The surface this binder covered ran along a helix near the target's N-terminus, across the strand and loop that followed, and onto a neighboring patch of largely nonpolar side chains and exposed backbone. The target was an HNH endonuclease from Actinomycetes, possibly just one domain of it, and the binder was a 65-residue miniprotein with two helices joined by a loop.

The target sequence: MIVDPIAHAHEIARFATYCVPGPREGSCTIYTGAIGDDGYGRFWVGRAGGPSVVRAQRFAYAAVYGWIDGGVVAMHECDNPICVRAGAGHVVPGTQADNLAHMAHRGRGGGSGYGRGGTGLDRQARRARALALRDAVAAGWDDRAVQAALGVAMPGQLGLFDWDETSPDAREVADESNRVSP

The starting binder: MEKEELKEEIKALAKISKAIFIFLVQQPGYLSDEDFEKVYKEMIKLIKILAKAIEELEKELEEEE

In silico complex, binder last:
Amino acid sequence: MIVDPIAHAHEIARFATYCVPGPREGSCTIYTGAIGDDGYGRFWVGRAGGPSVVRAQRFAYAAVYGWIDGGVVAMHECDNPICVRAGAGHVVPGTQADNLAHMAHRGRGGGSGYGRGGTGLDRQARRARALALRDAVAAGWDDRAVQAALGVAMPGQLGLFDWDETSPDAREVADESNRVSP
Amino acid sequence: MEKEELKEEIKALAKISKAIFIFLVQQPGYLSDEDFEKVYKEMIKLIKILAKAIEELEKELEEEE
């Protein structure tokens, strides 16, 4: 996909109106447009074949770098499915294998809990968190609202969290350097 | 002459529009929360103005061809 700052200037301007950037270094930029049933942002683009819908993070990457190849996955290193900040720590290019390895790494044990992708429960959870994040920034960036939205419990994940808290196995706190994990 | 000047103006506006977009998506976070919000609002206004200006100049360029 090509995003040309001349030919697609109106798309770039329209996309910017959906972006709520966090105020600090390392903050995500939250997409406030349409969210699909898979929990990713959706953005309409016009091309020679007519209008089409693309993932918001693909458009954001291509708008910053000029293009993104069809065989490349726009990966979220931040594990925020509606982040549209292009660059290290956020939206980066990767292969399908890199994306699967990243998701598997994040989905191990009692850490973030997400990242398995492809299951109905994982998809529902991703969408619920995405909707909460979008609502949290509806009036502009709000640190408290964003933190609350990041804590939105998923079916099953809340049970896992509660399970871990009621069994005070210090391994997560002592071995993993506590709760610093994303 | 005038055609070449139009092409250069379009390129310049597009470079500025892209720089504003990059700032809005990737800003480095060294502004205060209050200052950032003010700059963000003005940058959104500006990028919309630039998109319209580019469109109008492209139309003028087509009419000369």

Every structure and verdict here came from prediction, and none from measurement. Each mutant was built on the current lead, the best design up to that point, and compared with it. All changes were in the binder.

## Mutant 1: V25A/Q26A/E58K

In the starting binder, Val25 hydrogen-bonded through its backbone to target Thr29, Gln26 lay against target Val64 and Ala86 and bonded to the latter's backbone, and Glu58 touched target Ile6. The calculation strongly disfavored the mutant and could not place it reliably. Trimming two adjacent side chains may have loosened the loop's hold, though the charge reversal could also have mattered.

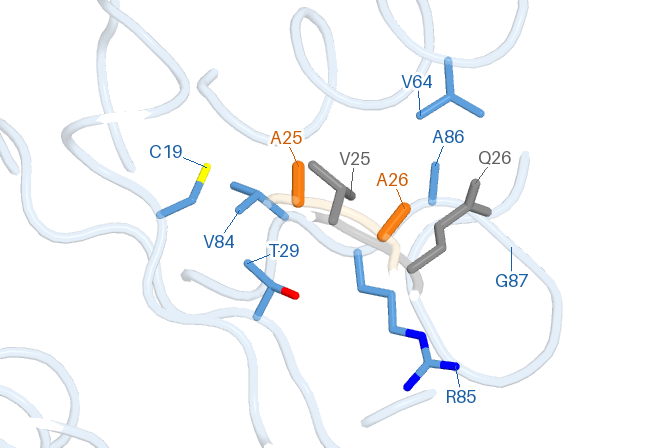
V25A/Q26A near target Thr29, Val64 and Ala86, with old side chains gray, new ones orange and target residues blue. Here and below, any dashes link polar atoms that lie close in one sampled model; the text counts only contacts that most of the models share.

## Mutant 2: K18H

Lys18, in the binder's first helix, rested on target Pro5 and Val64 and hydrogen-bonded to the Val64 backbone. This change was favored, and the mutant became the current lead. His18 kept the Pro5 contact and bonded to the backbone of target Ala63 instead, so a compact polar ring may have fitted better than a flexible chain. Elsewhere, binder Asp33 gained a salt bridge to target Arg24, while a few nonpolar contacts shifted.

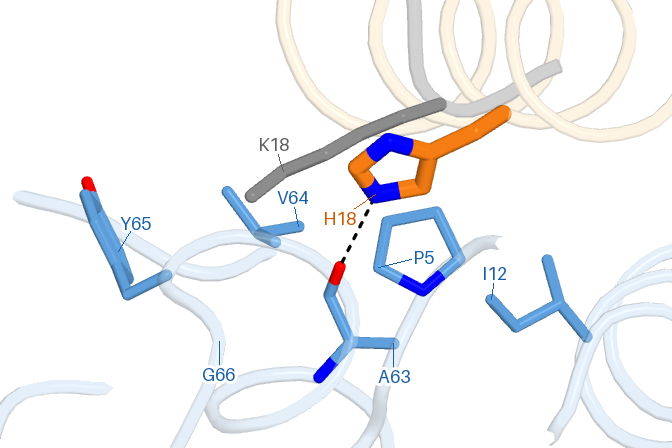
K18H beside target Pro5, Ala63 and Val64.

## Mutant 3: K11V/Q26W/P28F

Binder Lys11 leaned on target Ile6, Gln26 bridged target Val64 and the Ala86 backbone, and Pro28 only grazed target Arg24 and Glu25. The verdict went heavily against this combination, and no dependable complex emerged. Two large aromatics may have crowded the loop or altered its shape.

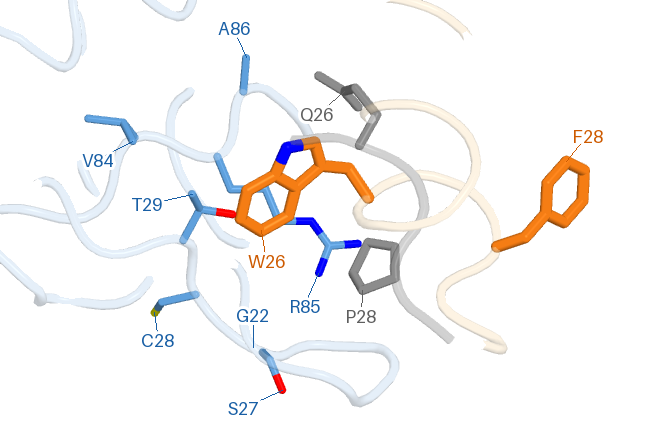
Q26W/P28F laid onto the earlier pose, near target Gly22, Thr29 and Ala86.

## Mutant 4: K11R/A14S/A51D

Binder Lys11 and Ala14 both touched target Ile6, while Ala51, in the second helix, scarcely reached target His10 and Ala13. The calculation favored the trio, and all three changes were carried forward. Arg11 and Ser14 stayed on Ile6, and Asp51 now met both of its neighbors and hydrogen-bonded to His10. Pairing a carboxylate with that histidine was a plausible source of the gain, although it was never tested alone.

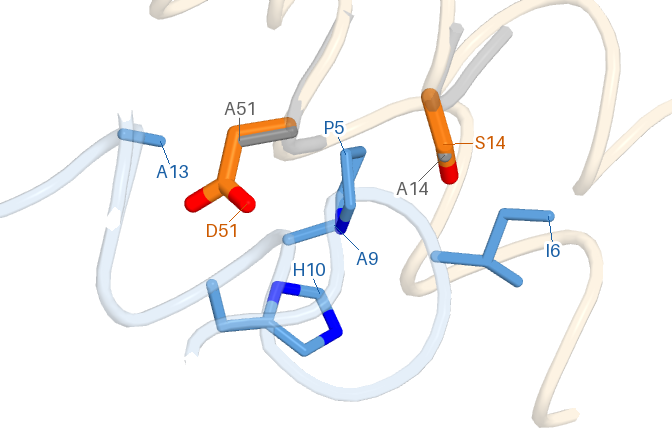
A14S/A51D facing target Ile6, His10 and Ala13.

## Mutant 5: Q26A/I47L/E58H

Binder Gln26 still linked target Val64 and Ala86, Ile47 covered target Ala13 and Ala16, and Glu58 now hydrogen-bonded to target His10. This mutant was disfavored by a wide margin. Ala26 kept only Val64, Leu47 kept only Ala13, and His58 had no lasting contact. The losses at these separate sites probably added up.

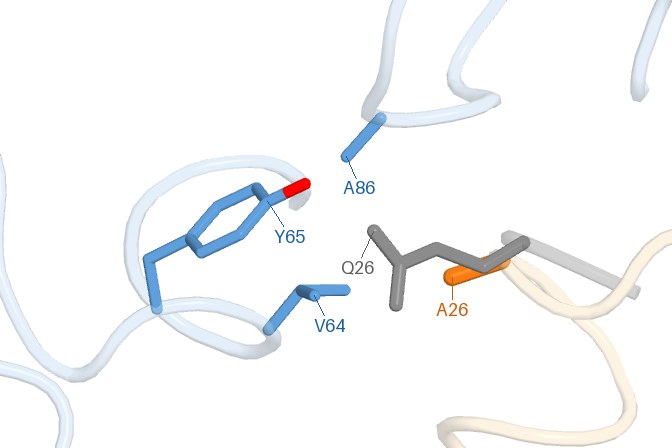
Q26A near target Val64, Tyr65 and Ala86.

## Mutant 6: G29D/I47T/E58D

Gly29, in the binder's loop, brushed target Pro23 through Glu25. Binder Ile47 sat on target Ala13 and Ala16, and Glu58 engaged target His10. Strongly disfavored, the mutant yielded no trustworthy arrangement. Threonine may have been too small and polar for the alanine patch, and aspartate too short to reach His10.

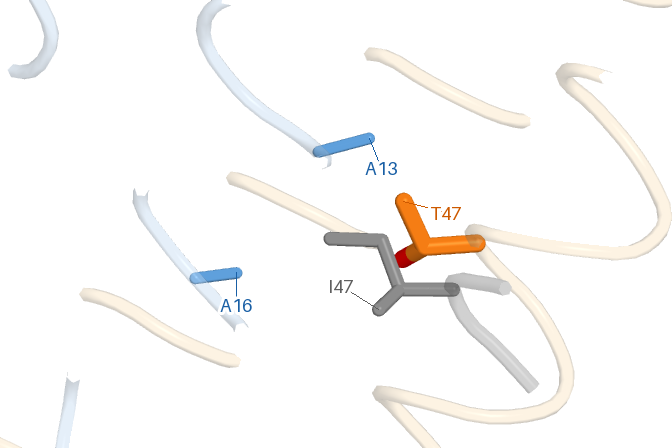
I47T laid onto the earlier pose, opposite target Ala13 and Ala16.

## Mutant 7: R11Y

Binder Arg11 lay against target Ile6. The calculation was indifferent to tyrosine here, so arginine stayed. Tyr11 made the same contact, suggesting that Ile6 could use either an aliphatic stem or an aromatic ring as its partner.

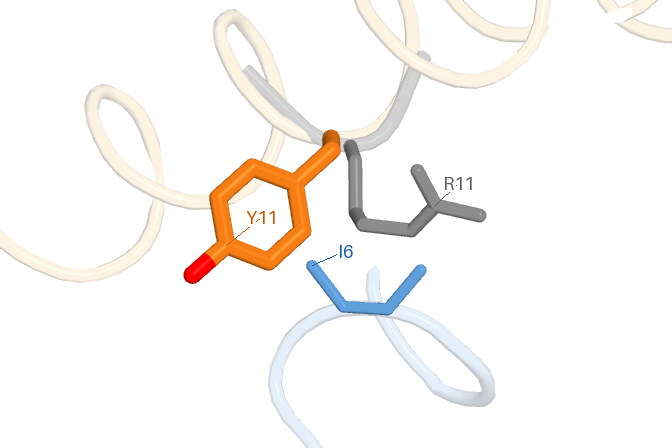
R11Y next to target Ile6.

## Mutant 8: G29P

Binder Gly29 had only glancing contact with target Pro23, Arg24 and Glu25. Proline was neither favored nor disfavored, and was not kept. It made no persistent contact with the target, and the loop apparently tolerated the stiffer backbone.

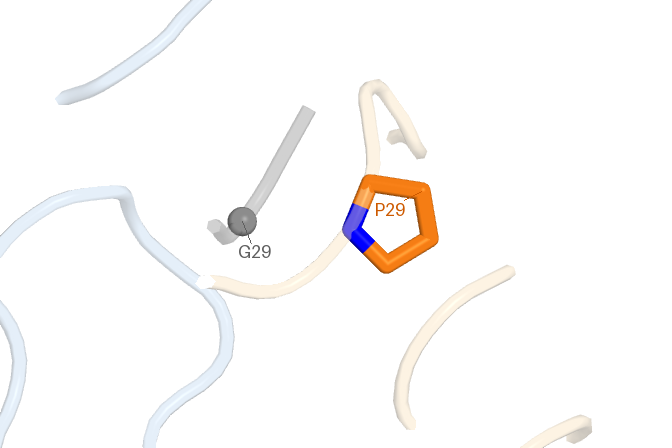
G29P, with the old binder laid onto the new pose and no target residue close enough to draw.

## Mutant 9: H18Y/Q26I/Q27R

Binder His18 contacted target Pro5 and the Ala63 backbone, Gln26 bonded to the target's Ala86 backbone, and Gln27 just skimmed target Arg85. The calculation disfavored this set. Tyr18 added contacts with target Ile12 and Val64, and Arg27 bonded to the target backbone from Gly22 to Arg24. However, Ile26 lost the Ala86 bond and binder Asp33 lost its salt bridge, which may have outweighed those additions.

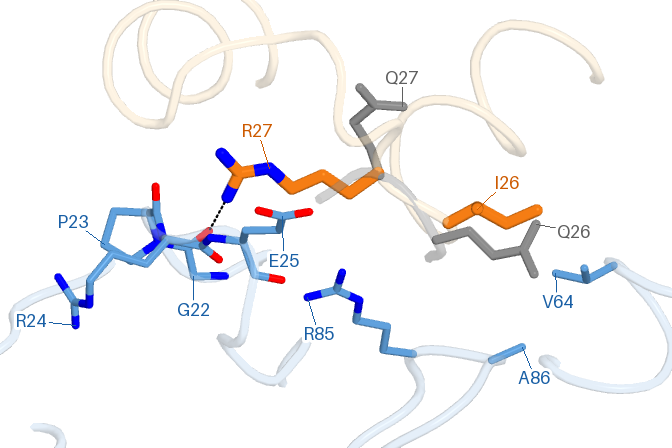
Q26I/Q27R near target Gly22, Pro23, Arg24, Val64 and Ala86.

## Mutant 10: F21V/Q27N/E55R

Binder Phe21 spread over target Ile12, Phe15, Ala16 and Ala63, whereas Gln27 and Glu55 hardly met target Arg85 and His10, respectively. The mutant was favored and took over as the current lead. Val21 retained Ile12 and Ala16, and Arg55 settled against His10. Asn27 bonded to the backbone of target Gly22 and Pro23, and through its own backbone to Arg85. Binder Leu24 and Val25 also gained target Cys19 and Val84, respectively. A better-seated loop region may have explained the result, but no one change could be credited.

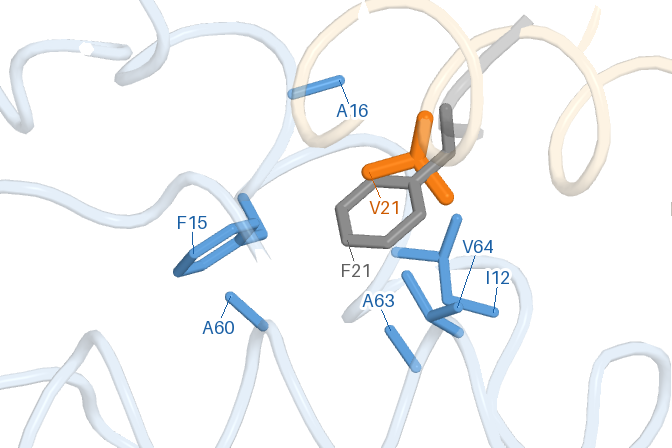
F21V among target Ile12, Phe15, Ala16 and Ala63.

## Mutant 11: Q26M/I47H/E58Q

Binder Gln26 now hydrogen-bonded to target Tyr65 as well as Ala86. Binder Ile47 remained on target Ala13 and Ala16, and Glu58 on target His10. The calculation came down hard against the mutant, finding no convincing placement. Methionine lacked glutamine's hydrogen-bonding amide, histidine brought polarity to a nonpolar patch, and Gln58 removed a charge, any of which could have hurt.

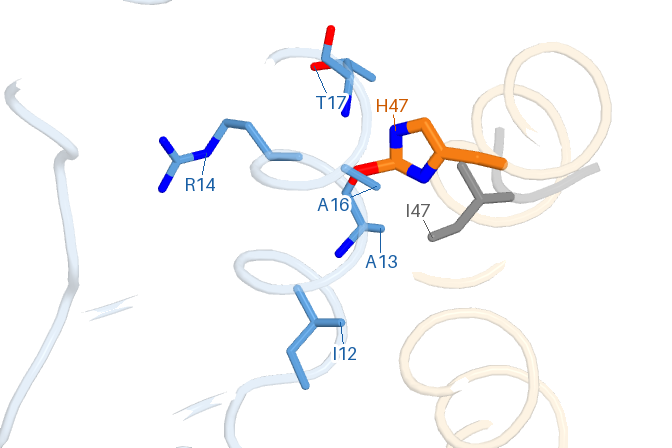
I47H opposite target Ala13 and Ala16.

## Mutant 12: E58F

Binder Glu58 rested against target His10 and hydrogen-bonded to it. Phenylalanine in its place was disfavored. The ring contacted target Ile6 instead, and binder Ile54 traded His10 for target Ala9. As a lone change, this gave the clearest hint that nonpolar packing could not replace the polar link to His10.

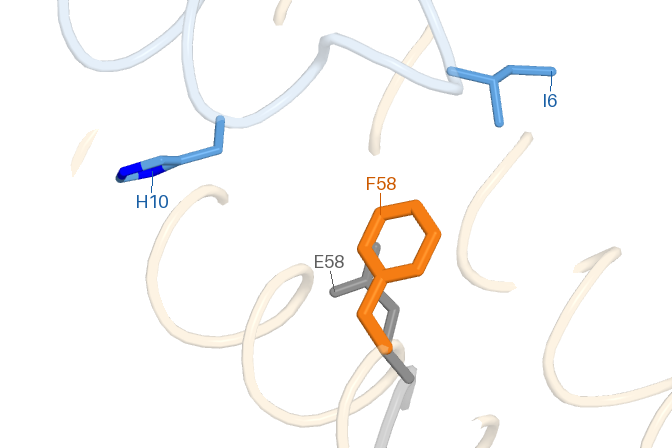
E58F near target Ile6 and His10.

## Mutant 13: E37M

Glu37, in the binder's second helix, had no stable partner on the target. The calculation disfavored methionine there. Met37 reached target Pro23, but binder Val25 and Gln26 lost their packing on target Val84 and Ala86. The new contact may have come at the expense of the fit around the loop.

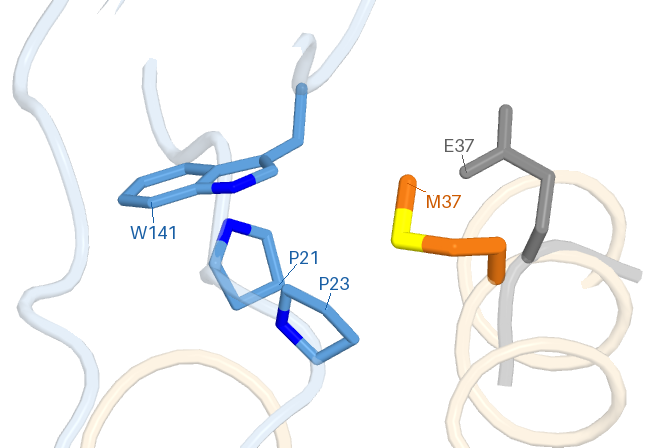
E37M near target Pro21, Pro23 and Trp141.

## Mutant 14: V21F/L24I/R55K

Binder Val21 touched target Ile12 and Ala16, Leu24 lay across target Ala16, Cys19 and Pro21, and Arg55 leaned on target His10. The result was essentially a tie, leaving the current lead in place. Phe21 regained target Phe15 and Ala63, Ile24 drew back from its partners, and Lys55 kept His10. Gains and losses may have canceled, and valine was evidently not the only workable residue at position 21.

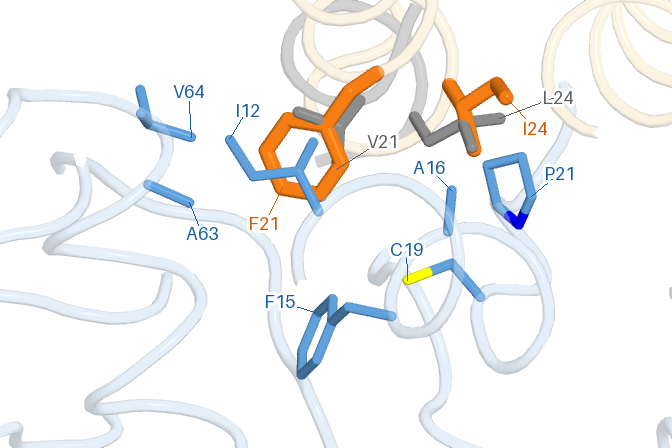
V21F/L24I by target Ile12, Phe15, Ala16, Cys19 and Pro21.

## Mutant 15: L31I/D33E/E58S

Binder Leu31 lightly touched target Pro23. Binder Asp33 sat on that proline and paired with target Arg24, close to the like-charged target Asp143, while Glu58 bonded to target His10. These changes were disfavored. Ile31 stayed peripheral and Glu33 preserved the salt bridge, but left Pro23. Ser58 no longer held the target, a likely contributor given the result with E58F.

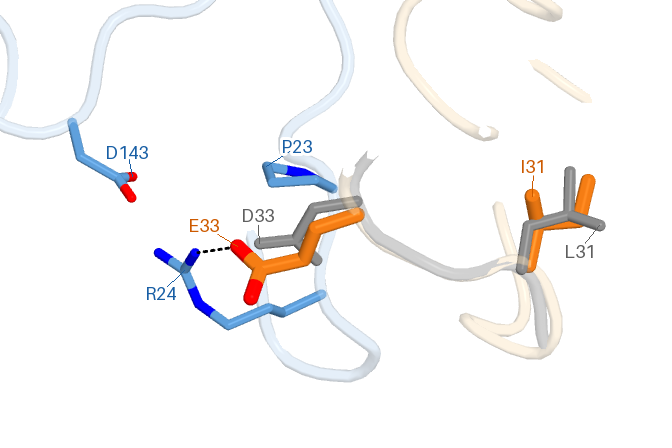
L31I/D33E near target Pro23, Arg24 and Asp143.

## Mutant 16: L24Q/N27D/F36L

Binder Leu24 covered target Ala16, Cys19 and Pro21, Asn27 bonded to the target's Gly22 and Pro23 backbone, and Phe36 lay along target Pro21 to Pro23. The calculation sharply disfavored this mutant. Gln24 bonded to the Ala16 backbone but lost Pro21, Asp27 ended up beside the like-charged target Glu25, and Leu36 made only faint contact. Binder Gln26 also lost its bonds to target Tyr65 and Ala86. Charge repulsion and poorer coverage of the prolines probably both contributed.

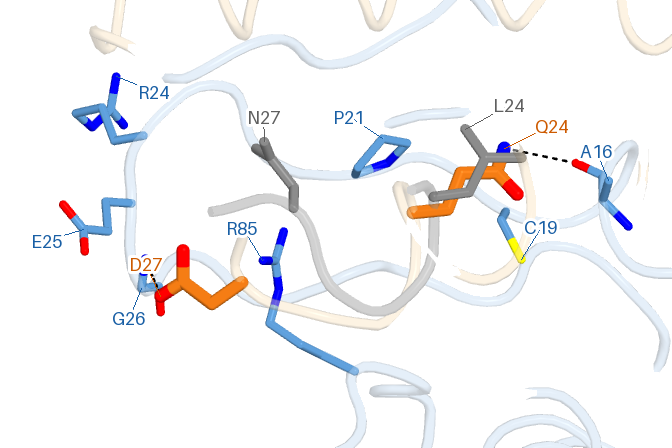
L24Q/N27D near target Ala16, Cys19, Pro21 and Glu25.

## Mutant 17: L24Y/N27D/F36W

Binder Leu24, Asn27 and Phe36 together gripped the target stretch from Cys19 to Pro23. This combination was also heavily disfavored. Trp36 kept the old contacts and added a bond to the target's Gly22 backbone, but Tyr24 lost Pro21 and Asp27 lost asparagine's hydrogen bonds. Aspartate's side chain normally cannot donate to backbone carbonyls, which could explain part of both N27D results.

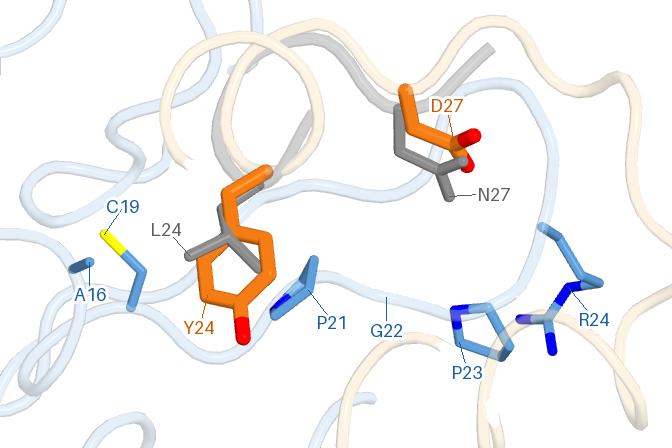
L24Y/N27D beside target Cys19, Pro21, Gly22 and Pro23.

## Mutant 18: S17M/Y40S/K48N

Binder Ser17 was marginally in contact with target Ile12, and Lys48 touched target Thr17. Binder Tyr40 lay on target Val20 and Pro21 while hydrogen-bonding to the Cys19 backbone. The mutant was strongly disfavored, and its position on the target remained uncertain. Losing tyrosine's ring and long reach was a plausible cause, though the other changes could have shared the blame.

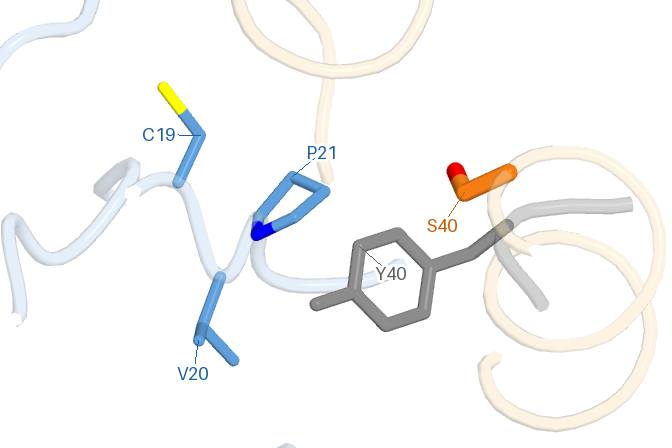
Y40S laid onto the earlier pose, near target Cys19, Val20 and Pro21.

## What the predictions favored

The best design was mutant 10, which carried K11R/A14S/K18H/F21V/Q27N/A51D/E55R. The calculation favored it far above the start and modelled its interface with confidence.

The final binder: MEKEELKEEIRALSKISHAIVIFLVQNPGYLSDEDFEKVYKEMIKLIKILDKAIRELEKELEEEE

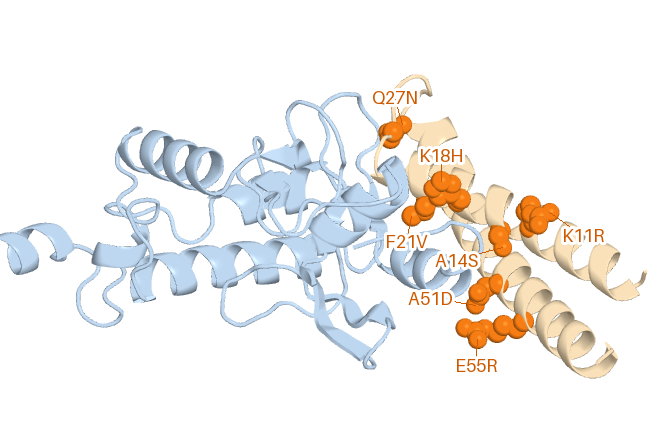
The final complex, with the target pale blue, the binder pale orange and side chains that differ from the start as orange spheres.

The predictions favored nonpolar binder side chains over the target's helix and strand: valine or phenylalanine at 21, Leu24, and Ile47 against target Ala13 and Ala16. Aromatic Phe36 and Tyr40 covered the region around target Pro21. Exposed target backbone suited hydrogen-bond donors, namely binder His18, Gln26, Asn27 and the Tyr40 hydroxyl. Target His10 was best served by binder Asp51 and Glu58, and target Arg24 paired with binder Asp33. Binder positions 11 and 29 allowed some freedom.

The predictions argued against replacing binder Gln26, Ile47 or Glu58, putting an acid at 27 or methionine at 37, and shrinking the aromatics at 36 and 40. Of these warnings, only those at 37 and 58 were backed by single changes. Throughout, an extra contact was no guarantee of better predicted binding when existing ones were lost along the way.